# Reading a minibinder interface, one side chain at a time

An arginine stands out from one of the target's helices, right beside a phenylalanine, placing a positive charge next to a hydrophobic patch. The target is a DUF6950 domain-containing protein from Methylobacteriaceae, and the binder is an 87-residue helical minibinder.

Target sequence: MARLLAHLREGMATPFDRAAGADCAMWVADWVKAETGTDPAAALRGTYASAFGAARQIARFGGYEIMWRVCMAVAGFNTTRDPQNGDVGVVIDAAGNTVSAIRFDGQWAAKSEGGVVIEDFRMLVAWSLSRG

Starting binder: NFGEDDLDESDPDYEKKKAYMKTDEYKESEKQSAKNQKKFKKLVKKIRKAEGSKEELKKLTEELTALFKEHISFIQKERKKFLKKLQ

In silico complex, binder last:
Amino acid sequence: MARLLAHLREGMATPFDRAAGADCAMWVADWVKAETGTDPAAALRGTYASAFGAARQIARFGGYEIMWRVCMAVAGFNTTRDPQNGDVGVVIDAAGNTVSAIRFDGQWAAKSEGGVVIEDFRMLVAWSLSRG
Amino acid sequence: NFGEDDLDESDPDYEKKKAYMKTDEYKESEKQSAKNQKKFKKLVKKIRKAEGSKEELKKLTEELTALFKEHISFIQKERKKFLKKLQ
């Protein structure tokens, strides 16, 4: 819990300008790496540096949710239908976008340009970090 | 589809990237990407259906890992080609 709160505060305090979707994804991947020692994004880091590059990588996997399912499965994480605080997932935000998020107090925390938004977003899939 | 609308006009390499996207080399790369995309979609679908079988999940996850490694190698080769065109 204390580490999760610290990660949320860092996300709220750290602005980012325009790496659409990818900054959201890397914020969640950084959390997974910090909590488990396993980086689900390791092979993808440095393969893009812009919104153009990020969108191209997502398309090559067949979509944002599929990309996360591939990376998390290859990294050895199991899905869960009952995510706990600190678990991660792919959700639908209020604008209808597919984003990655961290489970917090029965809701989902997602990194955006303006900080971290915590809402009851619709869950597409989640992974347990405690059962790798 | 990934297209010109995904390019950032403020990118100093915008015109080079736009020109590269019109080449036969880029178009051939996108055909391979579409094949990989279909393989990922099919394999993820099989994994979702196999949730009740440890043996099937293990087999499918091994297959997915092999496809992933092949895909990463493809991305790295394509990135090197692309960076050479920008230099």

Every structure and outcome here is computed, with binding judged from predicted interfaces rather than measured.

The neighbouring pair is the target's Arg60 and Phe61. The binder's second and third helices lie across this region, and its N-terminal loop reaches the target's Phe52. Each mutant is built from the running best and compared with it. All mutations are in the binder.

## 1. His71Phe

His71, in the third helix, rests against the target's Arg60 and Phe61. Does His71Phe compromise predicted binding relative to the starting design?

No, it matches it. Phenylalanine meets the same residues, suggesting that either ring can fill this space. The starting design remains the running best.

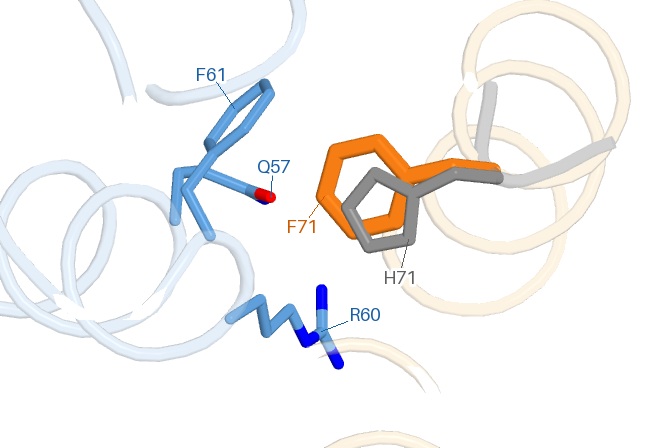
His71Phe beside the target's Gln57, Arg60 and Phe61, with the old side chain gray, the new one orange and target residues blue. The close-ups each come from a single predicted structure, whose polar contacts are dashed; the description keeps to bonds found in a majority of the models.

## 2. Phe68Ala

Phe68, also in the third helix, sits among the target's Ala43, Phe61, Val70 and Val74. Can you say whether Phe68Ala raises predicted binding?

It doesn't; it lowers it sharply. Alanine reaches only Val70, and the binder's Leu64 loses the target's Val74. Lost hydrophobic packing may contribute, though one substitution cannot show that the ring is required. The mutation is dropped.

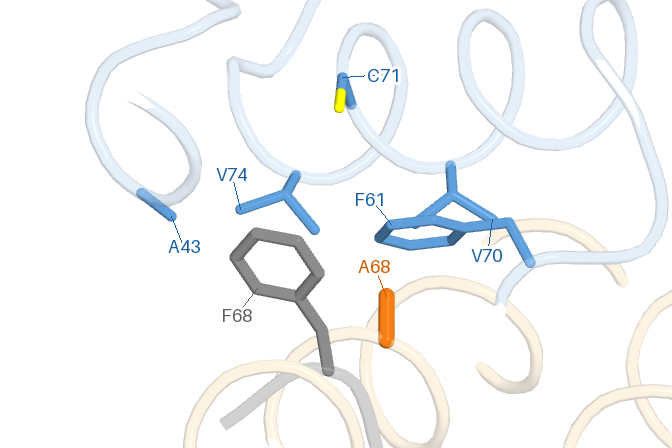
Phe68Ala with the target's Ala43, Phe61, Val70 and Val74.

## 3. Phe68Gly

The same ring, nestled in the same hydrophobic patch, now gives way to glycine. If Phe68Gly were made, would you expect a stronger or weaker binder?

Stronger, in the prediction, and this mutant becomes the running best. Glycine only grazes Val70 and Val74, but the pose shifts, and the binder's Tyr26 gains a hydrogen bond to the target's Arg56. Removing the side chain may permit a seating that even alanine's methyl group obstructs. The contacts alone do not explain so wide a gap between the two.

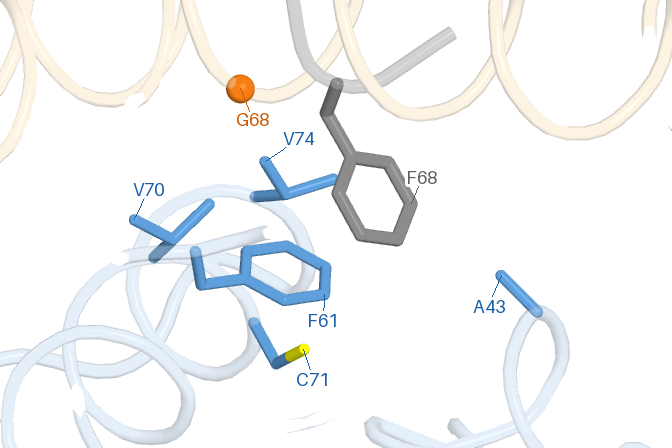
Phe68Gly with the target's Ala43, Phe61, Val70 and Val74.

## 4. Ser33Thr

Ser33, in the second helix, brushes the target's Arg60. In what direction, if any, would Ser33Thr move predicted binding?

No direction; it stays put. Threonine lies more fully against Arg60, while the binder's Tyr26 loses its hydrogen bond to Arg56. A small side chain that keeps the hydroxyl seems acceptable, but serine stays.

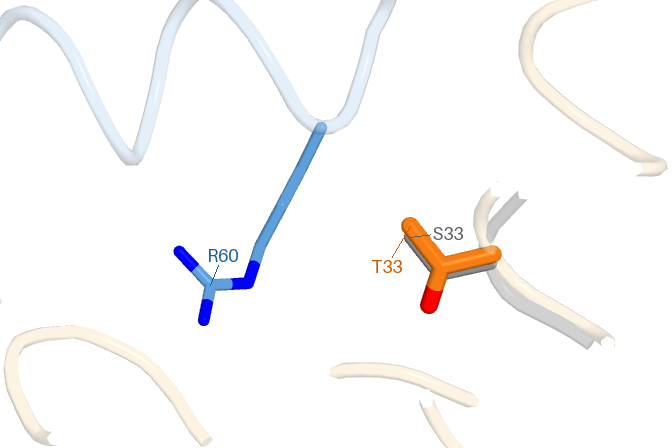
Ser33Thr next to the target's Arg60.

## 5. Asn1Pro

Asn1 begins the binder's loop and has no lasting contact with the target. Does Asn1Pro compromise predicted binding relative to the running best?

No, it matches it. Proline finds no steady partner either, which probably explains the tolerance. Salt bridges appear from the binder's Glu78 to the target's Arg56 and Arg60 without net benefit, and Asn1 stays.

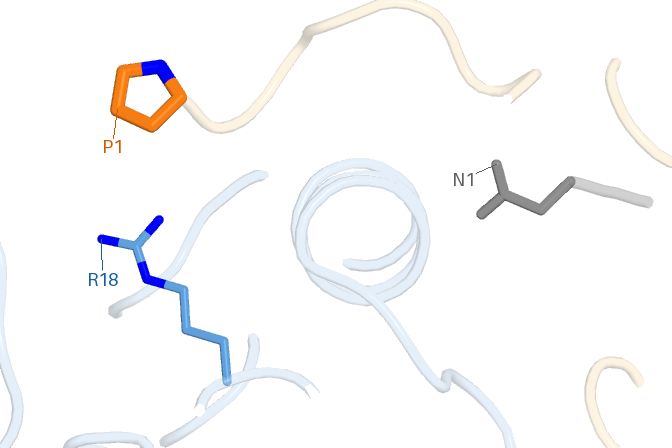
Asn1Pro with the target's Arg18, the old binder laid onto the new pose.

## 6. Gly3Asn

Gly3, in the same loop, also lacks a regular partner. Would you say Gly3Asn raises predicted binding?

It doesn't; modelled binding is flat. Asparagine skims the target's Thr47 and Tyr48, apparently too lightly to matter. The running best is unchanged.

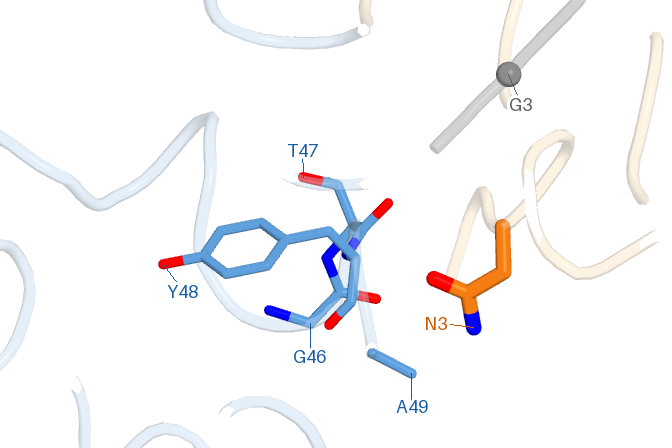
Gly3Asn near the target's Thr47 and Tyr48, the old binder laid onto the new pose.

## 7. Val44Trp

Val44, in the second helix, fits against the target's Ile66 and Arg69. With Val44Trp, would you call the result a stronger or weaker binder?

Much weaker, as modelled. Tryptophan keeps those partners and adds Glu65, but the binder's Arg48 loses its salt bridge to Glu65, and Gln37 and Lys41 lose packing against Gly62 and Ile66. The bulky ring probably props the helix away from the target. Valine stays.

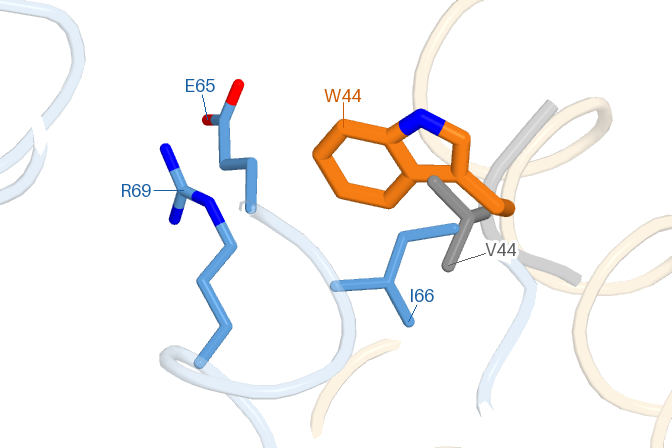
Val44Trp against the target's Glu65, Ile66 and Arg69.

## 8. Lys41Leu

Lys41, a turn earlier in that helix, lies along the target's Gly62 and Ile66. Which way, if any, would Lys41Leu move predicted binding?

Neither way. Leucine keeps Ile66 and gives up Gly62, suggesting that lysine's hydrocarbon stretch matters more here than its charge. The mutation is not carried forward.

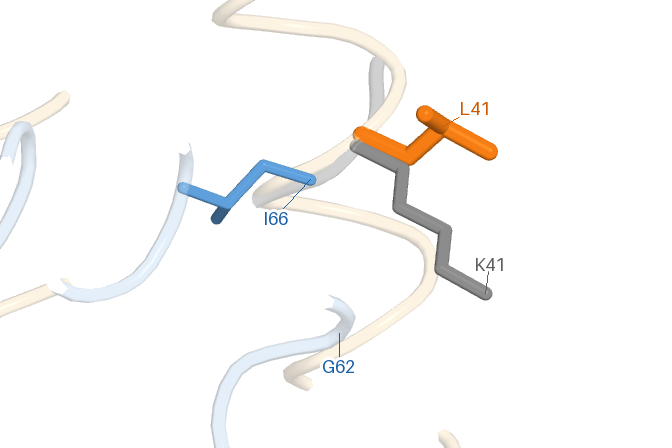
Lys41Leu beside the target's Gly62 and Ile66.

## 9. Thr61Met

The binder's Thr61, in the third helix, just reaches the target's Ala73. Does Thr61Met compromise predicted binding?

No, it equals the running best. Methionine's contact with Ala73 is just as faint, and the binder's Leu64 loses Val70. Extra length seems to buy nothing at this edge, so threonine remains.

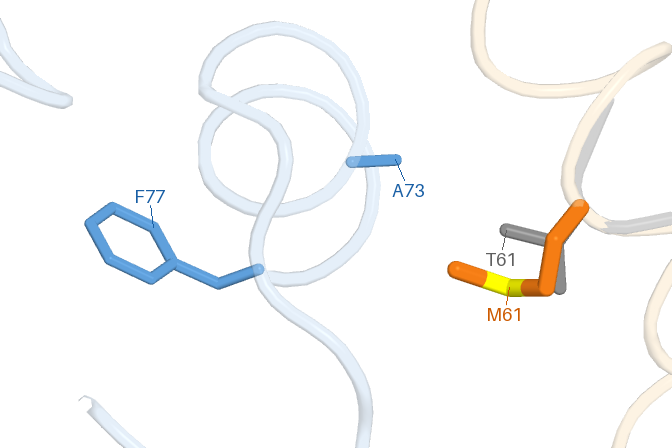
Thr61Met near the target's Ala73 and Phe77.

## 10. Ile72Tyr

Ile72, in the third helix, covers the target's Ala43 and Val74. Can you tell whether Ile72Tyr raises predicted binding?

It doesn't; the prediction is level. Tyrosine keeps both partners and adds the target's Phe61, but the binder's Tyr26 and His71 lose hydrogen bonds to Arg56 and the Arg60 backbone. Gains and losses may cancel, and isoleucine stays.

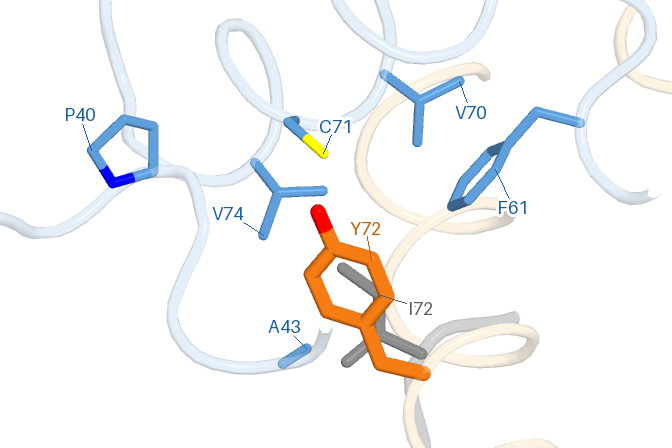
Ile72Tyr among the target's Ala43, Phe61 and Val74.

## 11. Asp6Asn

Asp6, in the binder's loop, hydrogen-bonds to the backbone of the target's Gly53. If Asp6Asn were made, would you expect a stronger or weaker binder?

Neither; predicted binding is comparable to before. Asparagine loses that bond and only glances off Phe52, so the bond seems to count for little in this pose. Asp6 is retained.

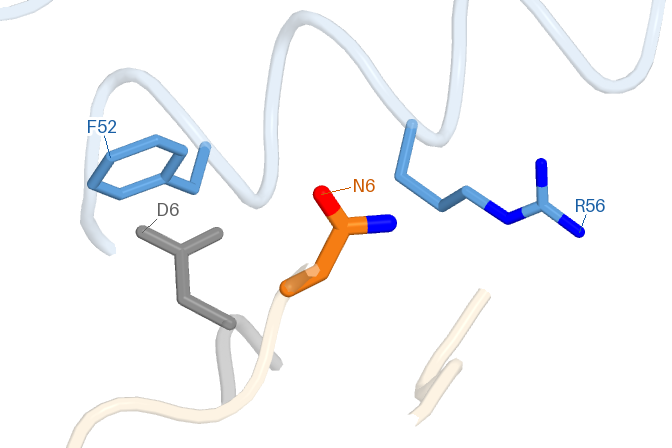
Asp6Asn near the target's Phe52 and Arg56, the old binder laid onto the new pose.

## 12. Asp5Thr

Neighbouring Asp5 has no consistent hold on the target. In what direction, if any, would Asp5Thr move predicted binding?

It stays put. Threonine lightly meets the target's Phe52 and Gly53, while the binder's Tyr26 loses its bond to Arg56. The loop appears loosely engaged here, and the running best keeps Asp5.

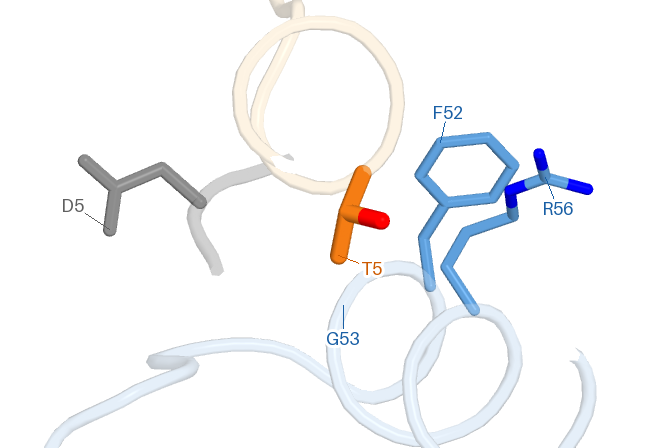
Asp5Thr near the target's Phe52, Gly53 and Arg56, the old binder laid onto the new pose.

## 13. Ile75Arg

Ile75, in the third helix, leans on the target's Arg60 and Phe61. Does Ile75Arg compromise predicted binding relative to the running best?

No, it's an improvement, and this mutant takes over as the running best. Arg75 lies against Arg60 despite their like charges, as arginines sometimes do. Meanwhile, the binder's Glu4 forms a backbone-to-backbone hydrogen bond with the target's Thr47, and Asp5 engages Gly53 and Arg56. The gain may come from this settling of the loop, though how arginine brings it about is unclear.

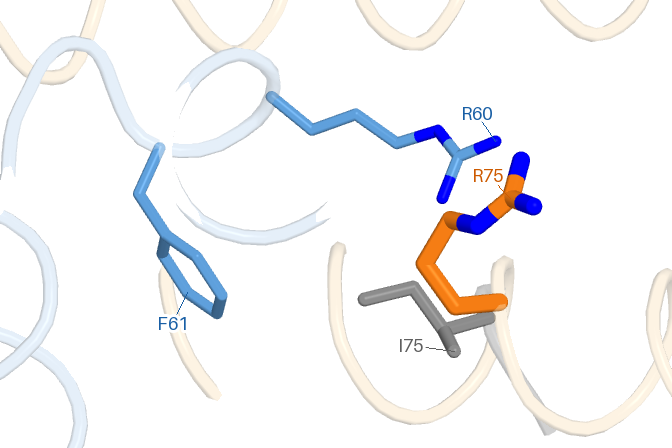
Ile75Arg beside the target's Arg60 and Phe61.

## 14. Arg79Asp

Arg79, further along that helix, hydrogen-bonds to the backbone of the target's Arg45 and Gly46 and rests on Thr47. Would you say Arg79Asp raises predicted binding?

It doesn't; it lowers it. Aspartate merely brushes Gln57, and the binder's Glu4 and Asp5 lose their backbone bonds to Thr47. Short and acidic, it cannot donate hydrogen bonds to backbone carbonyls as arginine can, which likely loosens this corner. Arg79 stays.

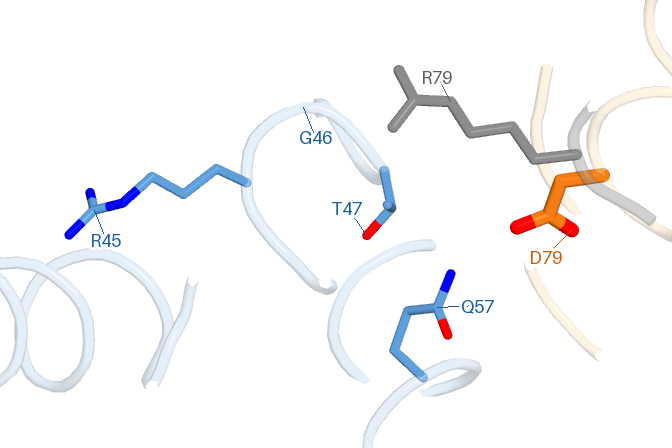
Arg79Asp with the target's Arg45, Gly46, Thr47 and Gln57.

## 15. Glu4Arg

Glu4, in the binder's loop, touches the target's Thr47 and pairs with it backbone to backbone. With Glu4Arg, would you call the result a stronger or weaker binder?

Weaker, by prediction. Arginine spreads along the target from Gly46 to Ala49, but the backbone bond disappears, Asp5 leaves Gly53 and Gln57, and Leu7 leaves Phe52. Broader contact apparently costs the loop its fit. Glu4 is kept.

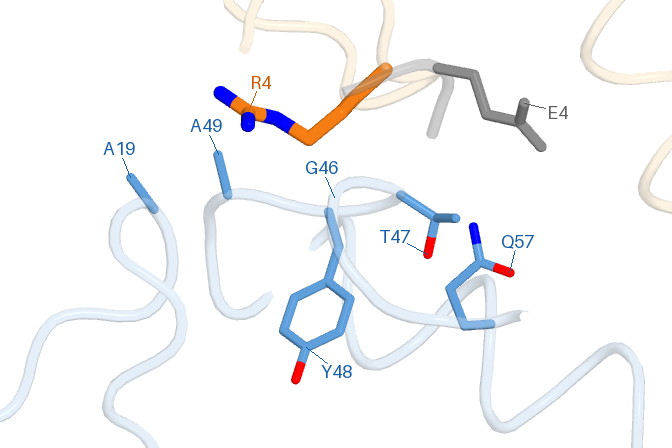
Glu4Arg along the target's Gly46, Thr47, Tyr48 and Ala49.

## 16. Ser33Ile

In the running best, Ser33 now sits against the target's Arg60. Which way, if any, would Ser33Ile move predicted binding?

Downward. Isoleucine still meets Arg60, but the binder's Glu4 and Asp5 lose their backbone bonds to Thr47. A larger, wholly nonpolar side chain may disturb this charged area, although threonine was tolerated before Arg75 arrived, so the comparison is imperfect. Serine stays.

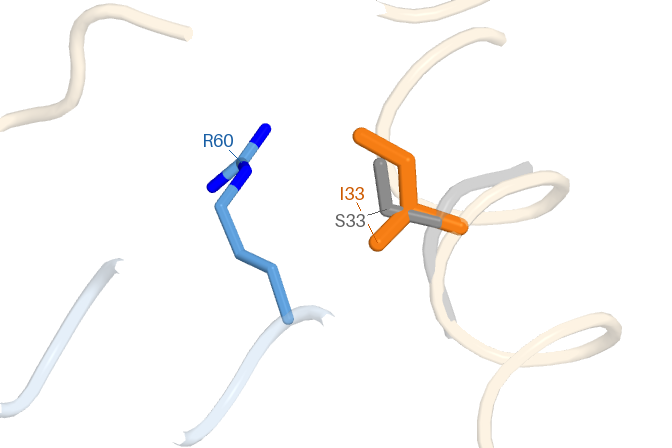
Ser33Ile next to the target's Arg60.

## 17. Arg75Asn

Arg75, in the third helix, lies alongside the target's Arg60, positive charge near positive charge. Does Arg75Asn compromise predicted binding?

Yes, it compromises it. Asparagine removes the like-charge pairing and hydrogen-bonds to Arg60, yet the binder's Glu4 and Asp5 again lose their backbone bonds to Thr47. Since arginine outperforms both isoleucine and asparagine, its reach or charge may help sustain the loop's arrangement. Arg75 stays.

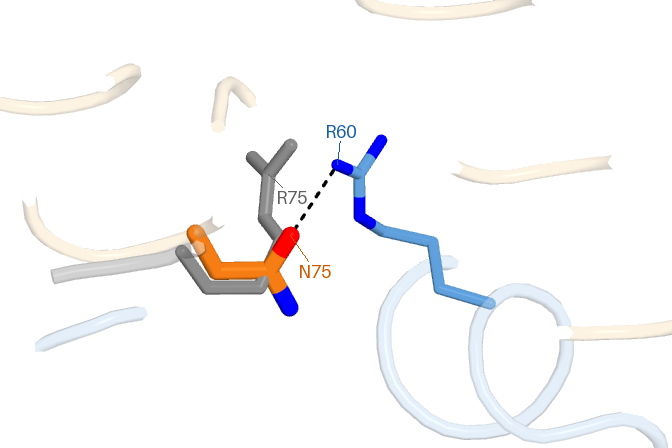
Arg75Asn next to the target's Arg60.

## What this target wants

The best design overall is mutant 13, carrying Phe68Gly and Ile75Arg. It is predicted to bind far better than the start, with a confidently modelled interface.

Final binder: NFGEDDLDESDPDYEKKKAYMKTDEYKESEKQSAKNQKKFKKLVKKIRKAEGSKEELKKLTEELTALGKEHISFRQKERKKFLKKLQ

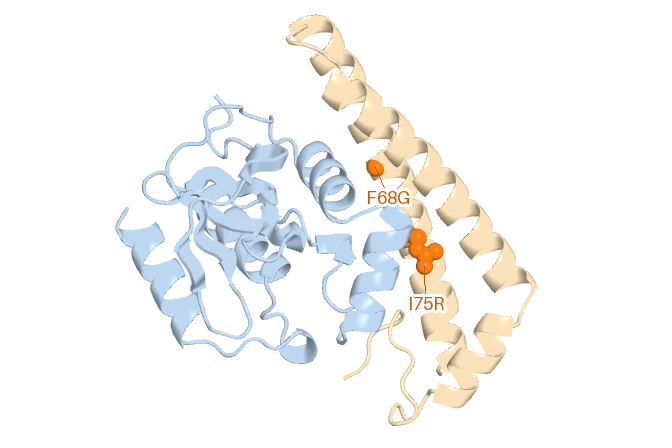
The final complex, with the target pale blue, the binder pale orange and the side chains that differ from the start as orange spheres.

The predictions favor nonpolar cover for the target's Phe61, Ile66, Val70 and Val74, supplied by the binder's Phe40, Val44, Leu64 and Ile72, along with a ring at 71. Position 44 does better with compact valine than with tryptophan. At 68, glycine is preferred to phenylalanine and especially to alanine, apparently through a change of pose.

Around the target's Arg60, they favor a small hydroxyl-bearing residue at 33 and arginine at 75, with the binder's Asp5 and Glu30 providing salt bridges. Arg79 suits the target's loop backbone, while Glu4 and Asp5 pair with Thr47 and Leu7 rests on Phe52. Positions 1, 3, 41 and 61 accept the substitutions tried, as do 5 and 6 before the loop settles.

The predictions discourage bulk at 44, alanine at 68, isoleucine at 33, asparagine at 75, aspartate at 79 and arginine at 4. Above all, they warn against winning a local contact at the cost of the backbone pairing with the target's Thr47.